# Side-chain swaps in a minibinder against a Nocardioides Ltp family lipoprotein

The starting design is a 79-residue minibinder that meets its target, a Nocardioides Ltp family lipoprotein, mainly through two helices. Helix 1 runs across target Met18, Gln29 and Tyr34, while helix 3 rests against target Tyr65, Phe71 and Tyr84.

Target sequence, possibly a single domain: MTASQENAIKSAESYLDMSGFSRQGLIDQLSSQYGDDYPRADAIFAVNHLDVDWNAEAVESAESYLDMSGFSRQGLIDQLSSQYGDQYTVAQATYAANKVGL

Starting binder: MSDREYRRRLLRLLRKRVFRAAEAMGADVELPPLPDDPDDEDALFEEALGIAKELIKKGAKTSPKAAQALEKFVKRIVR

Predicted complex (target, then binder):
């Protein structure tokens, strides 16, 4: 592995320890110039290397939102799956809504 | 994770979410590159938060989905 790949993995691990992330949201976070500014290929490599359970991440994010306020089922699914929100797939967001009892 | 590392990650997360919302709204925002070890992370966080609040207000009519997504994220992190 290159040093950039190793550092991207460490950064990805730190973000996942901080909160739930979707696959696309984590790749975007690592590769954004306003985030960590890794080359996109290295961000993708890092995320694939970690073999994340994205359904479990979606549940973690859903729990975090519900700790802060109430959501309708569709409101939570929309926030979790929006291109402007957390960028989970609709299937992952739906799984998370079911898991948290909405 | 240390408190300082958490705050560093949160700052980068907020900045990326602000930029994404601005992009969705077609708005320009002034977010200069971060130095590797910023001197005043609290000031940088407050700056990014101020921009976020402005985008939420500006986008409420023109880009409501982007504004709502940013607003819900900000409420989650600010408490």
């Amino acid at each position: 592995m290159t040093a950039s790949q190793e550092n991207a993995i460490k950064s990805a691990e730190s973000y996942l320890d901080m909160s739930g992330f979707s696959r696309q949201g984590l790749i975007d976070q690592l590769s954004s110039q306003y985030g960590d500014d890794y080359p996109r290929a290295d961000a993708i490599f890092a995320v694939n290397h970690l073999d994340v359970d994205w359904n479990a991440e979606a549940v973690e994010s859903a729990e975090s939102y519900l700790d802060m306020s109430g959501f309708s089922r569709q409101g939570l699914i929309d926030q979790l799956s929006s291109q402007y929100g957390d960028q989970y797939t609709v299937a992952q967001a739906t799984y998370a809504a079911n898991k948290v009892g909405l | 994770m240390s408190d300082r590392e958490y705050r560093r990650r949160l700052l980068r997360l907020l900045r990326k979410r602000v930029f994404r919302a601005a992009e969705a709204m077609g708005a320009d925002v002034e977010l200069p590159p971060l130095p590797d070890d910023p001197d005043d992370e609290d000031a940088l966080f407050e700056e990014a938060l101020g921009i976020a609040k402005e985008l939420i207000k500006k986008g409420a009519k023109t880009s409501p989905k982007a504004a709502q997504a940013l607003e819900k994220f900000v409420k989650r992190i600010v408490r």

All structures and outcomes here are computed, with no experiments behind them. Each round alters the template, meaning the best design so far. Residues belong to the binder unless labelled as the target's.

## Round 1: p.Glu5Lys

Re: p.Glu5Lys on this binder, it is predicted to bind more loosely. Glu5, in helix 1, hydrogen-bonds to target Ser14, whereas lysine finds no lasting partner, perhaps because it cannot accept that bond. Met1 also leaves target Met18, and Leu13 leaves target Gln29.

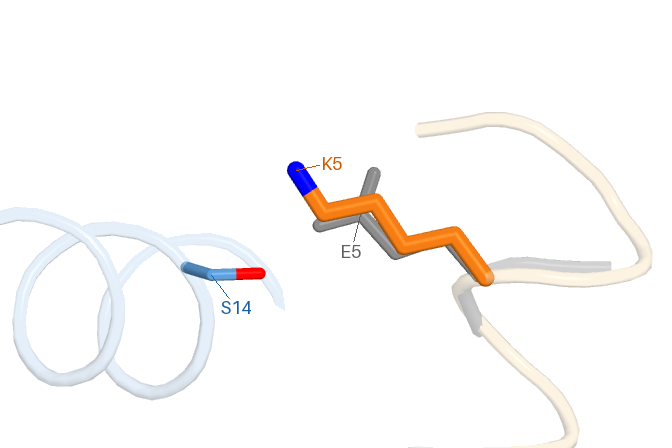
p.Glu5Lys beside target Ser14, with the old side chain gray, the new one orange and the target blue. Here and below, any dashes link polar atoms that lie close in one sampled model; the discussion ignores those that don't recur across predictions.

## Round 2: p.Arg9Glu

The predicted effect of p.Arg9Glu on binding is strongly unfavorable. Arg9 lies along target Ser11, Ser14, Tyr15 and Met18 and forms a salt bridge with target Asp36. Glutamate yields no reliable pose, plausibly because it shortens the packing surface and brings like charges together.

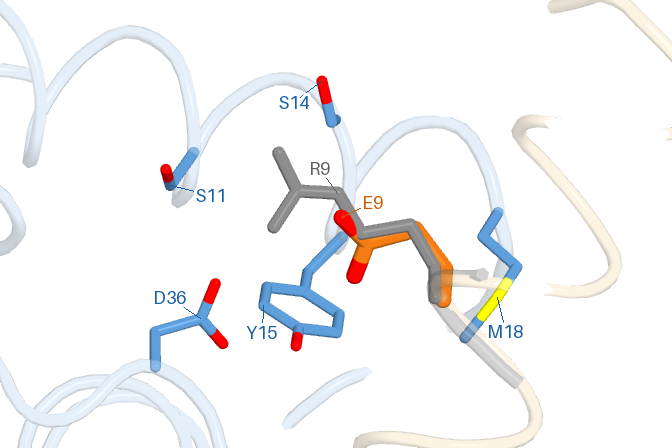
p.Arg9Glu laid onto the earlier pose, with target Ser11, Ser14, Tyr15, Met18 and Asp36.

## Round 3: p.Lys65Asp

Checked in silico, p.Lys65Asp looks like a large downgrade. Lys65, in helix 3, leans on target Tyr84, and the variant cannot be placed with confidence. Aspartate may be too short to cover the ring, and it is a poor helix former.

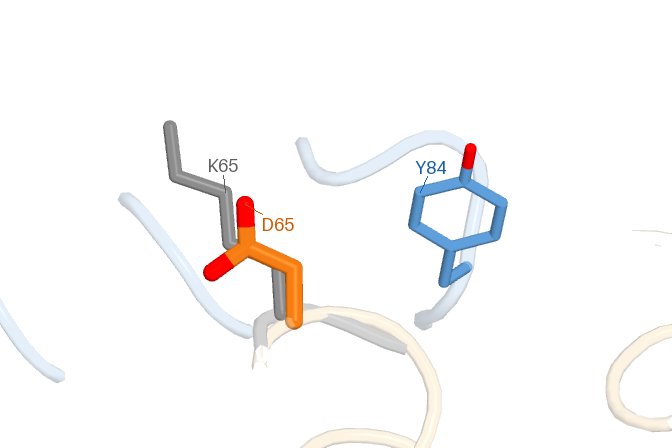
p.Lys65Asp beside target Tyr84.

## Round 4: p.Glu5Asn and p.Arg12Tyr

With p.Glu5Asn and p.Arg12Tyr, predicted binding is much looser. In the template, Glu5 bonds to target Ser14, while Arg12 touches target Gly35 and makes a backbone hydrogen bond with target Gln29. No dependable pose emerges, and either swap could be responsible.

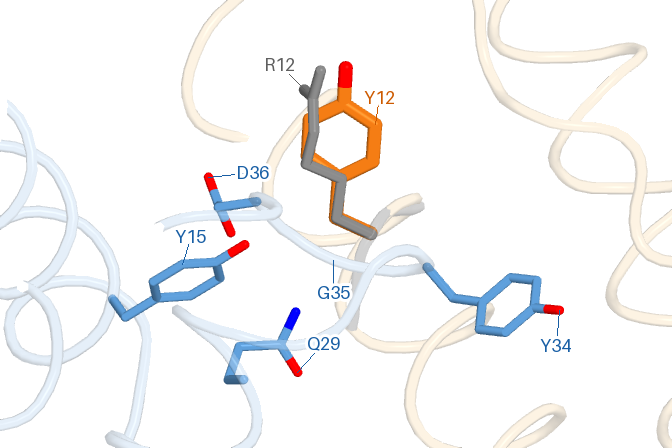
p.Arg12Tyr laid onto the earlier pose, with target Tyr15, Gln29, Tyr34, Gly35 and Asp36.

## Round 5: p.Arg12Val

The computed effect of p.Arg12Val is strongly unfavorable. The binder adopts another pose, in which Val12 only grazes target Ser19. The site beside target Gln29 and Gly35 probably suits a long, flexible, positive side chain.

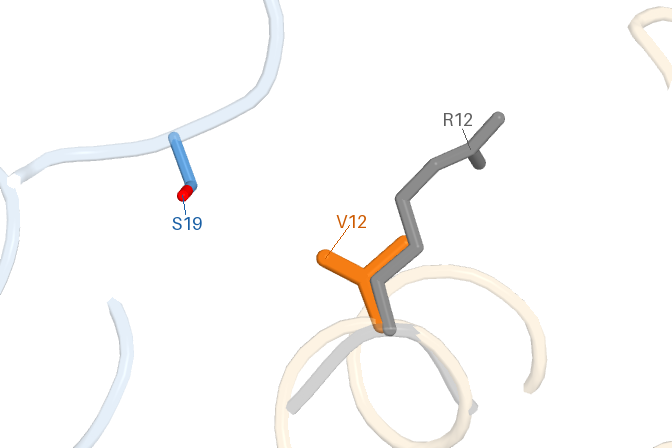
p.Arg12Val near target Ser19, with the old binder laid onto the new pose.

## Round 6: p.Arg17Phe

In silico, p.Arg17Phe looks like a major downgrade. Arg17, in helix 1, bonds to the backbone of target Gly85 and pairs with target Asp86. Phenylalanine can do neither, and its rigid ring may fit this polar loop poorly. The variant's placement is uncertain.

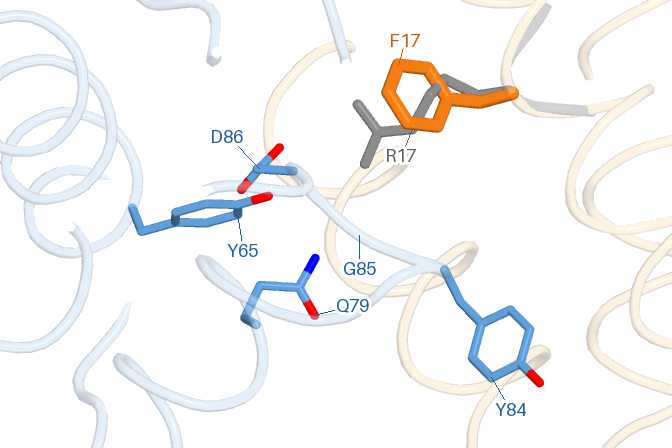
p.Arg17Phe laid onto the earlier pose, with target Tyr65, Gln79, Tyr84, Gly85 and Asp86.

## Round 7: p.Phe19Leu

Re: p.Phe19Leu, the binder is expected to hold more loosely. Leucine still meets target Tyr34, but Arg15 loses that ring and Arg20 loses its bond to the backbone of target Gln83. The broader phenylalanine may seat helix 1 better.

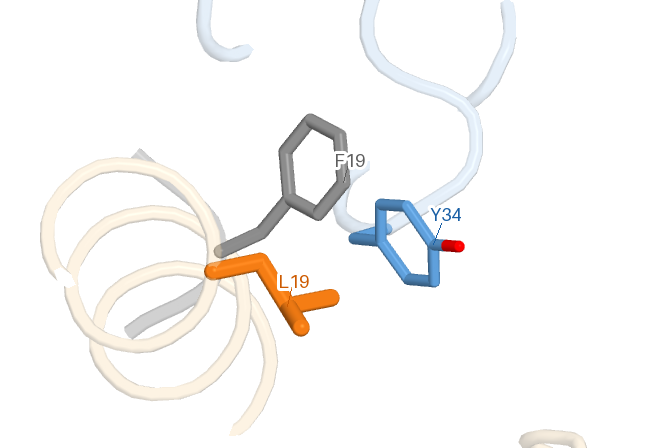
p.Phe19Leu against target Tyr34.

## Round 8: p.Tyr6Arg

The modelled effect of p.Tyr6Arg is strongly unfavorable. Tyr6, early in helix 1, rests on target Met18. The variant sits differently, with Arg6 just brushing target Asp67. The contacts do not show why the whole binder moves.

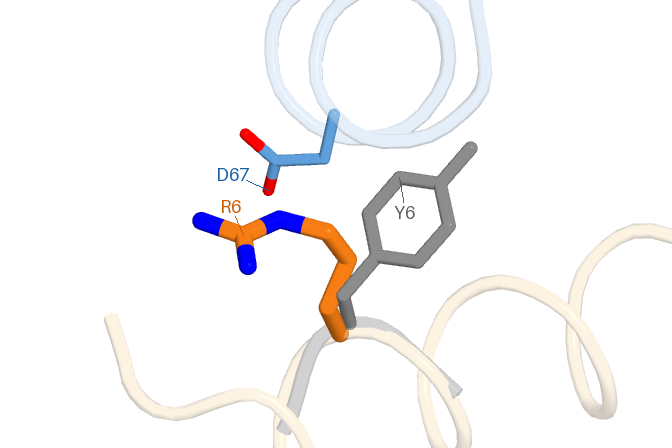
p.Tyr6Arg near target Asp67, with the old binder laid onto the new pose.

## Round 9: p.Arg17Leu and p.Arg76Leu

Checked in silico, p.Arg17Leu with p.Arg76Leu looks like a steep downgrade. No trustworthy pose remains. Leucine cannot reproduce Arg17's polar bonds to target Gly85 and Asp86, but Arg76, which lies on target Tyr65, changes too, so the causes cannot be separated.

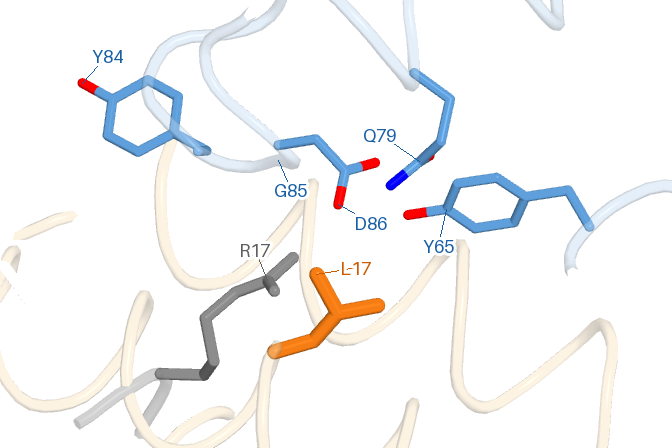
p.Arg17Leu with target Tyr65, Gln79, Tyr84, Gly85 and Asp86.

## Round 10: p.Glu5Leu and p.Arg76Tyr

With p.Glu5Leu and p.Arg76Tyr, the binder is predicted to bind more loosely. Leu5 skims target Ser14 without a hydrogen bond, and position 76 moves from target Tyr65 to target Ser64 and Met68. Leu10 gains packing on target Met18, and Arg17 on target Gly85. The lost bond may outweigh these gains, though neither swap is tested alone.

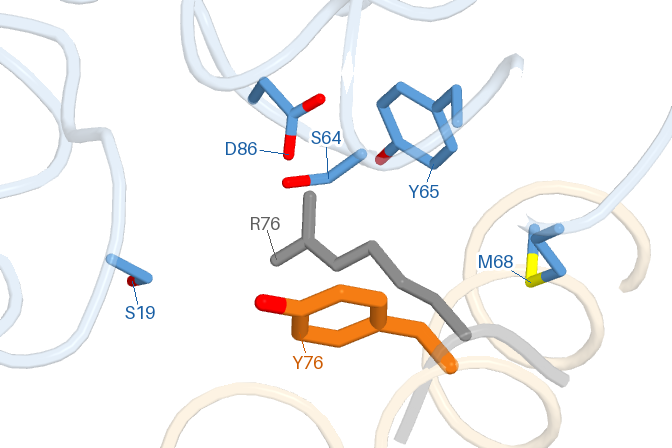
p.Arg76Tyr with target Ser19, Ser64, Tyr65, Met68 and Asp86.

## Round 11: p.Lys16His

The predicted effect of p.Lys16His is favorable. Lys16 touches only target Gln29, while histidine fits against target Asp28, Gln29 and Ser32 and hydrogen-bonds to the serine. Its compact polar ring seems to suit this patch, even though Met1 leaves target Met18 and Leu13 leaves target Gln29. This variant becomes the template.

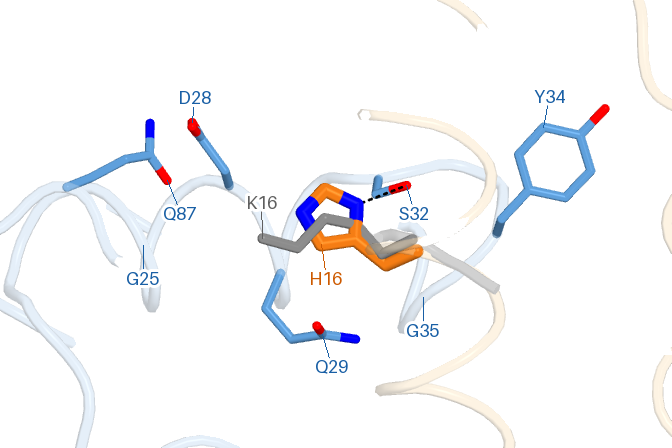
p.Lys16His with nearby target residues, including Asp28, Gln29 and Ser32.

## Round 12: p.Lys72Leu

In silico, p.Lys72Leu looks like an upgrade. Leucine keeps this helix 3 position against target Phe71 and Gln79 and adds target Tyr65 and Met68, a largely nonpolar patch that probably prefers an uncharged partner. The gain comes despite Arg17 losing its bonds to target Gly85 and Asp86, and Arg20 losing one to target Gln87. Those Arg17 bonds alone may therefore not explain round 6. The swap joins His16 in the template.

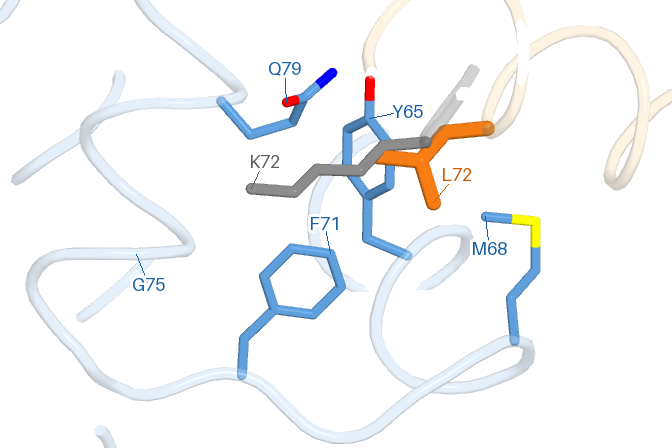
p.Lys72Leu with target Tyr65, Met68, Phe71, Gly75 and Gln79.

## Round 13: p.Tyr6Arg

Re: p.Tyr6Arg on this template, predicted binding is about the same. Arginine lies on target Met18 as tyrosine does, and Arg76 gains a salt bridge to target Asp86. Unlike in round 8, the pose holds, perhaps because His16 and Leu72 now anchor it. The template keeps Tyr6.

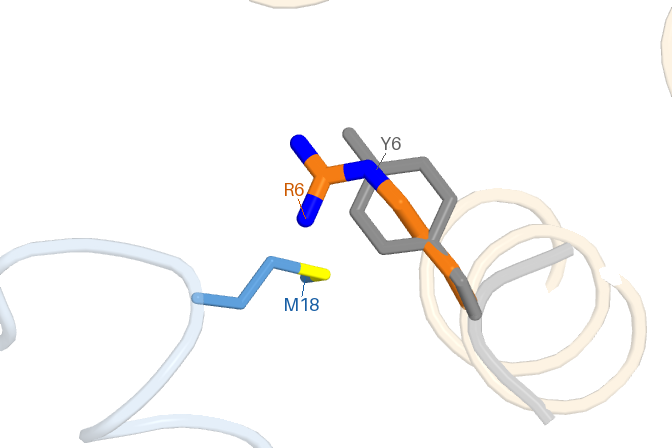
p.Tyr6Arg against target Met18.

## Round 14: p.Leu13Gln and p.Arg76Lys

The computed effect of p.Leu13Gln with p.Arg76Lys is favorable. Gln13 keeps leucine's contact with target Phe21 and also reaches target Tyr15, while Lys76 rests on target Met68 as arginine does in the template. Arg20 gains a bond to the backbone of target Tyr84. Glutamine's reach may help, but the credit cannot be divided. Both swaps carry forward.

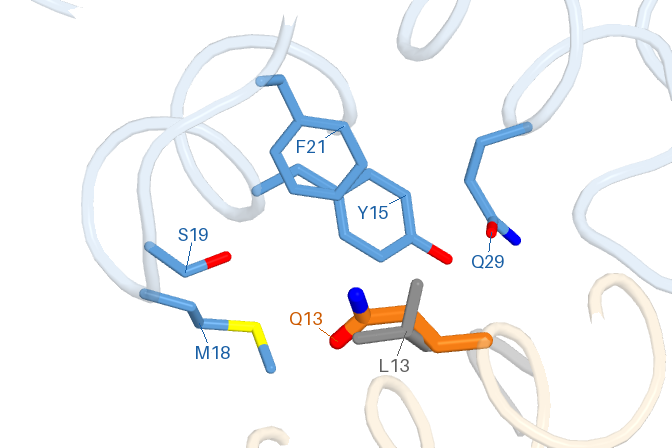
p.Leu13Gln with target Tyr15, Met18, Ser19, Phe21 and Gln29.

## Round 15: p.Lys65Glu

Checked in silico, p.Lys65Glu looks like a wash. Glutamate lies on target Tyr84 just as lysine does. Set beside the aspartate of round 3, this suggests length matters more than charge, although the templates differ. Lys65 stays.

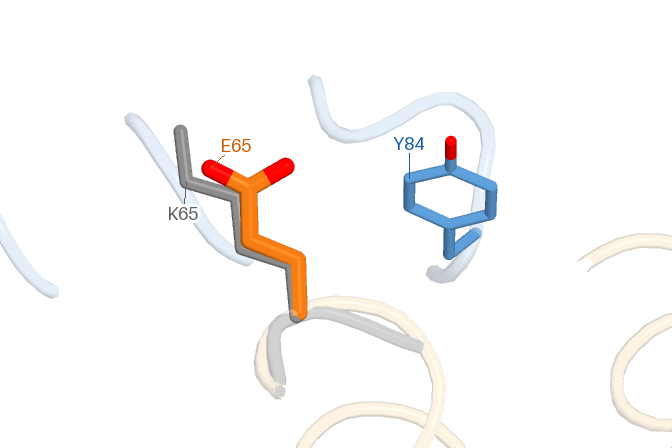
p.Lys65Glu against target Tyr84.

## Round 16: p.Gln13Met and p.Lys65Glu

With p.Gln13Met and p.Lys65Glu, the binder is expected to bind much like the template. Met13 retains target Tyr15 and Phe21, Glu65 retains target Tyr84, and Lys76 adds a bond to target Ser19. Glutamine's amide thus appears dispensable when reach is preserved. Neither swap is kept.

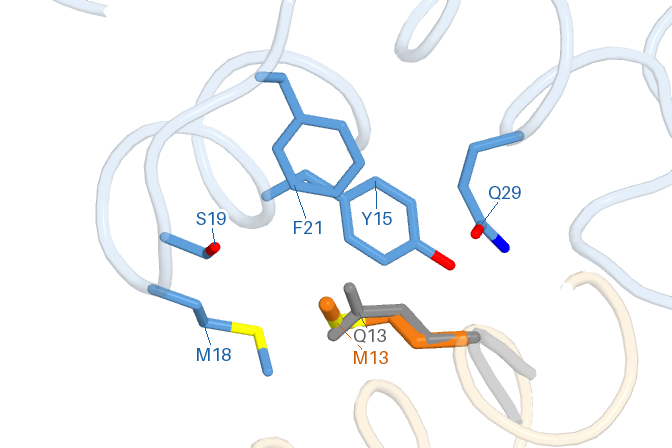
p.Gln13Met with target Tyr15, Met18, Ser19, Phe21 and Gln29.

## Round 17: p.Ser63Asn

The predicted effect of p.Ser63Asn is essentially null. Ser63, in the loop before helix 3, has no persistent target contact, and asparagine only brushes target Tyr84, probably too lightly to matter. The template is unchanged.

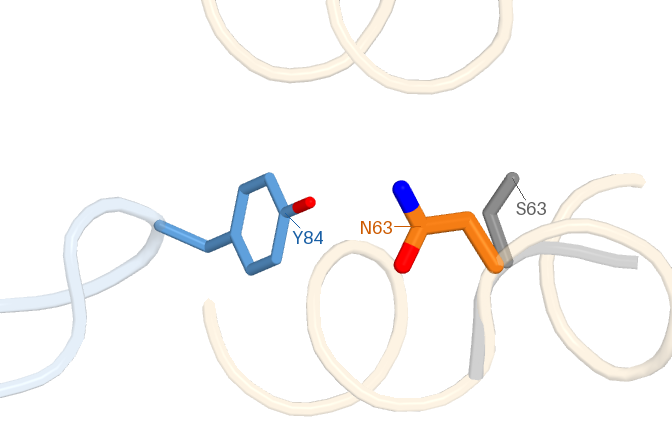
p.Ser63Asn near target Tyr84.

## The best design and what the target wants

The best design comes from round 14 and carries p.Leu13Gln, p.Lys16His, p.Lys72Leu and p.Arg76Lys. Its interface is modelled with confidence, and its predicted binding is far better than the starting design's.

Final binder: MSDREYRRRLLRQLRHRVFRAAEAMGADVELPPLPDDPDDEDALFEEALGIAKELIKKGAKTSPKAAQALELFVKKIVR

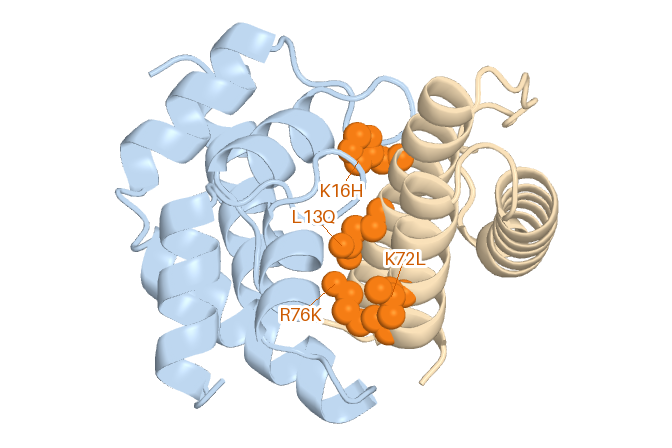
The final complex, with the target pale blue, the binder pale orange and the changed side chains as orange spheres.

On helix 1, the predictions favor Arg9 and Arg12, which both pair with target Asp36 in the final model, and Arg17 and Arg20, which bond to the target backbone between Gln83 and Gly85. They also favor a polar ring at 16 beside target Ser32 and phenylalanine at 19 against target Tyr34. Glutamine or methionine at 13 can reach target Tyr15 and Phe21.

On helix 3, they favor leucine at 72 against target Tyr65 and Phe71. Position 65 accepts lysine or glutamate along target Tyr84, and Lys76, though never tested alone, rests on target Met68.

The predictions argue against glutamate at 9, valine at 12, phenylalanine at 17, leucine at 19, aspartate at 65 and lysine at 5. All of these are tested only on the starting design, and position 6 shows that a swap's predicted cost can depend on the rest of the interface.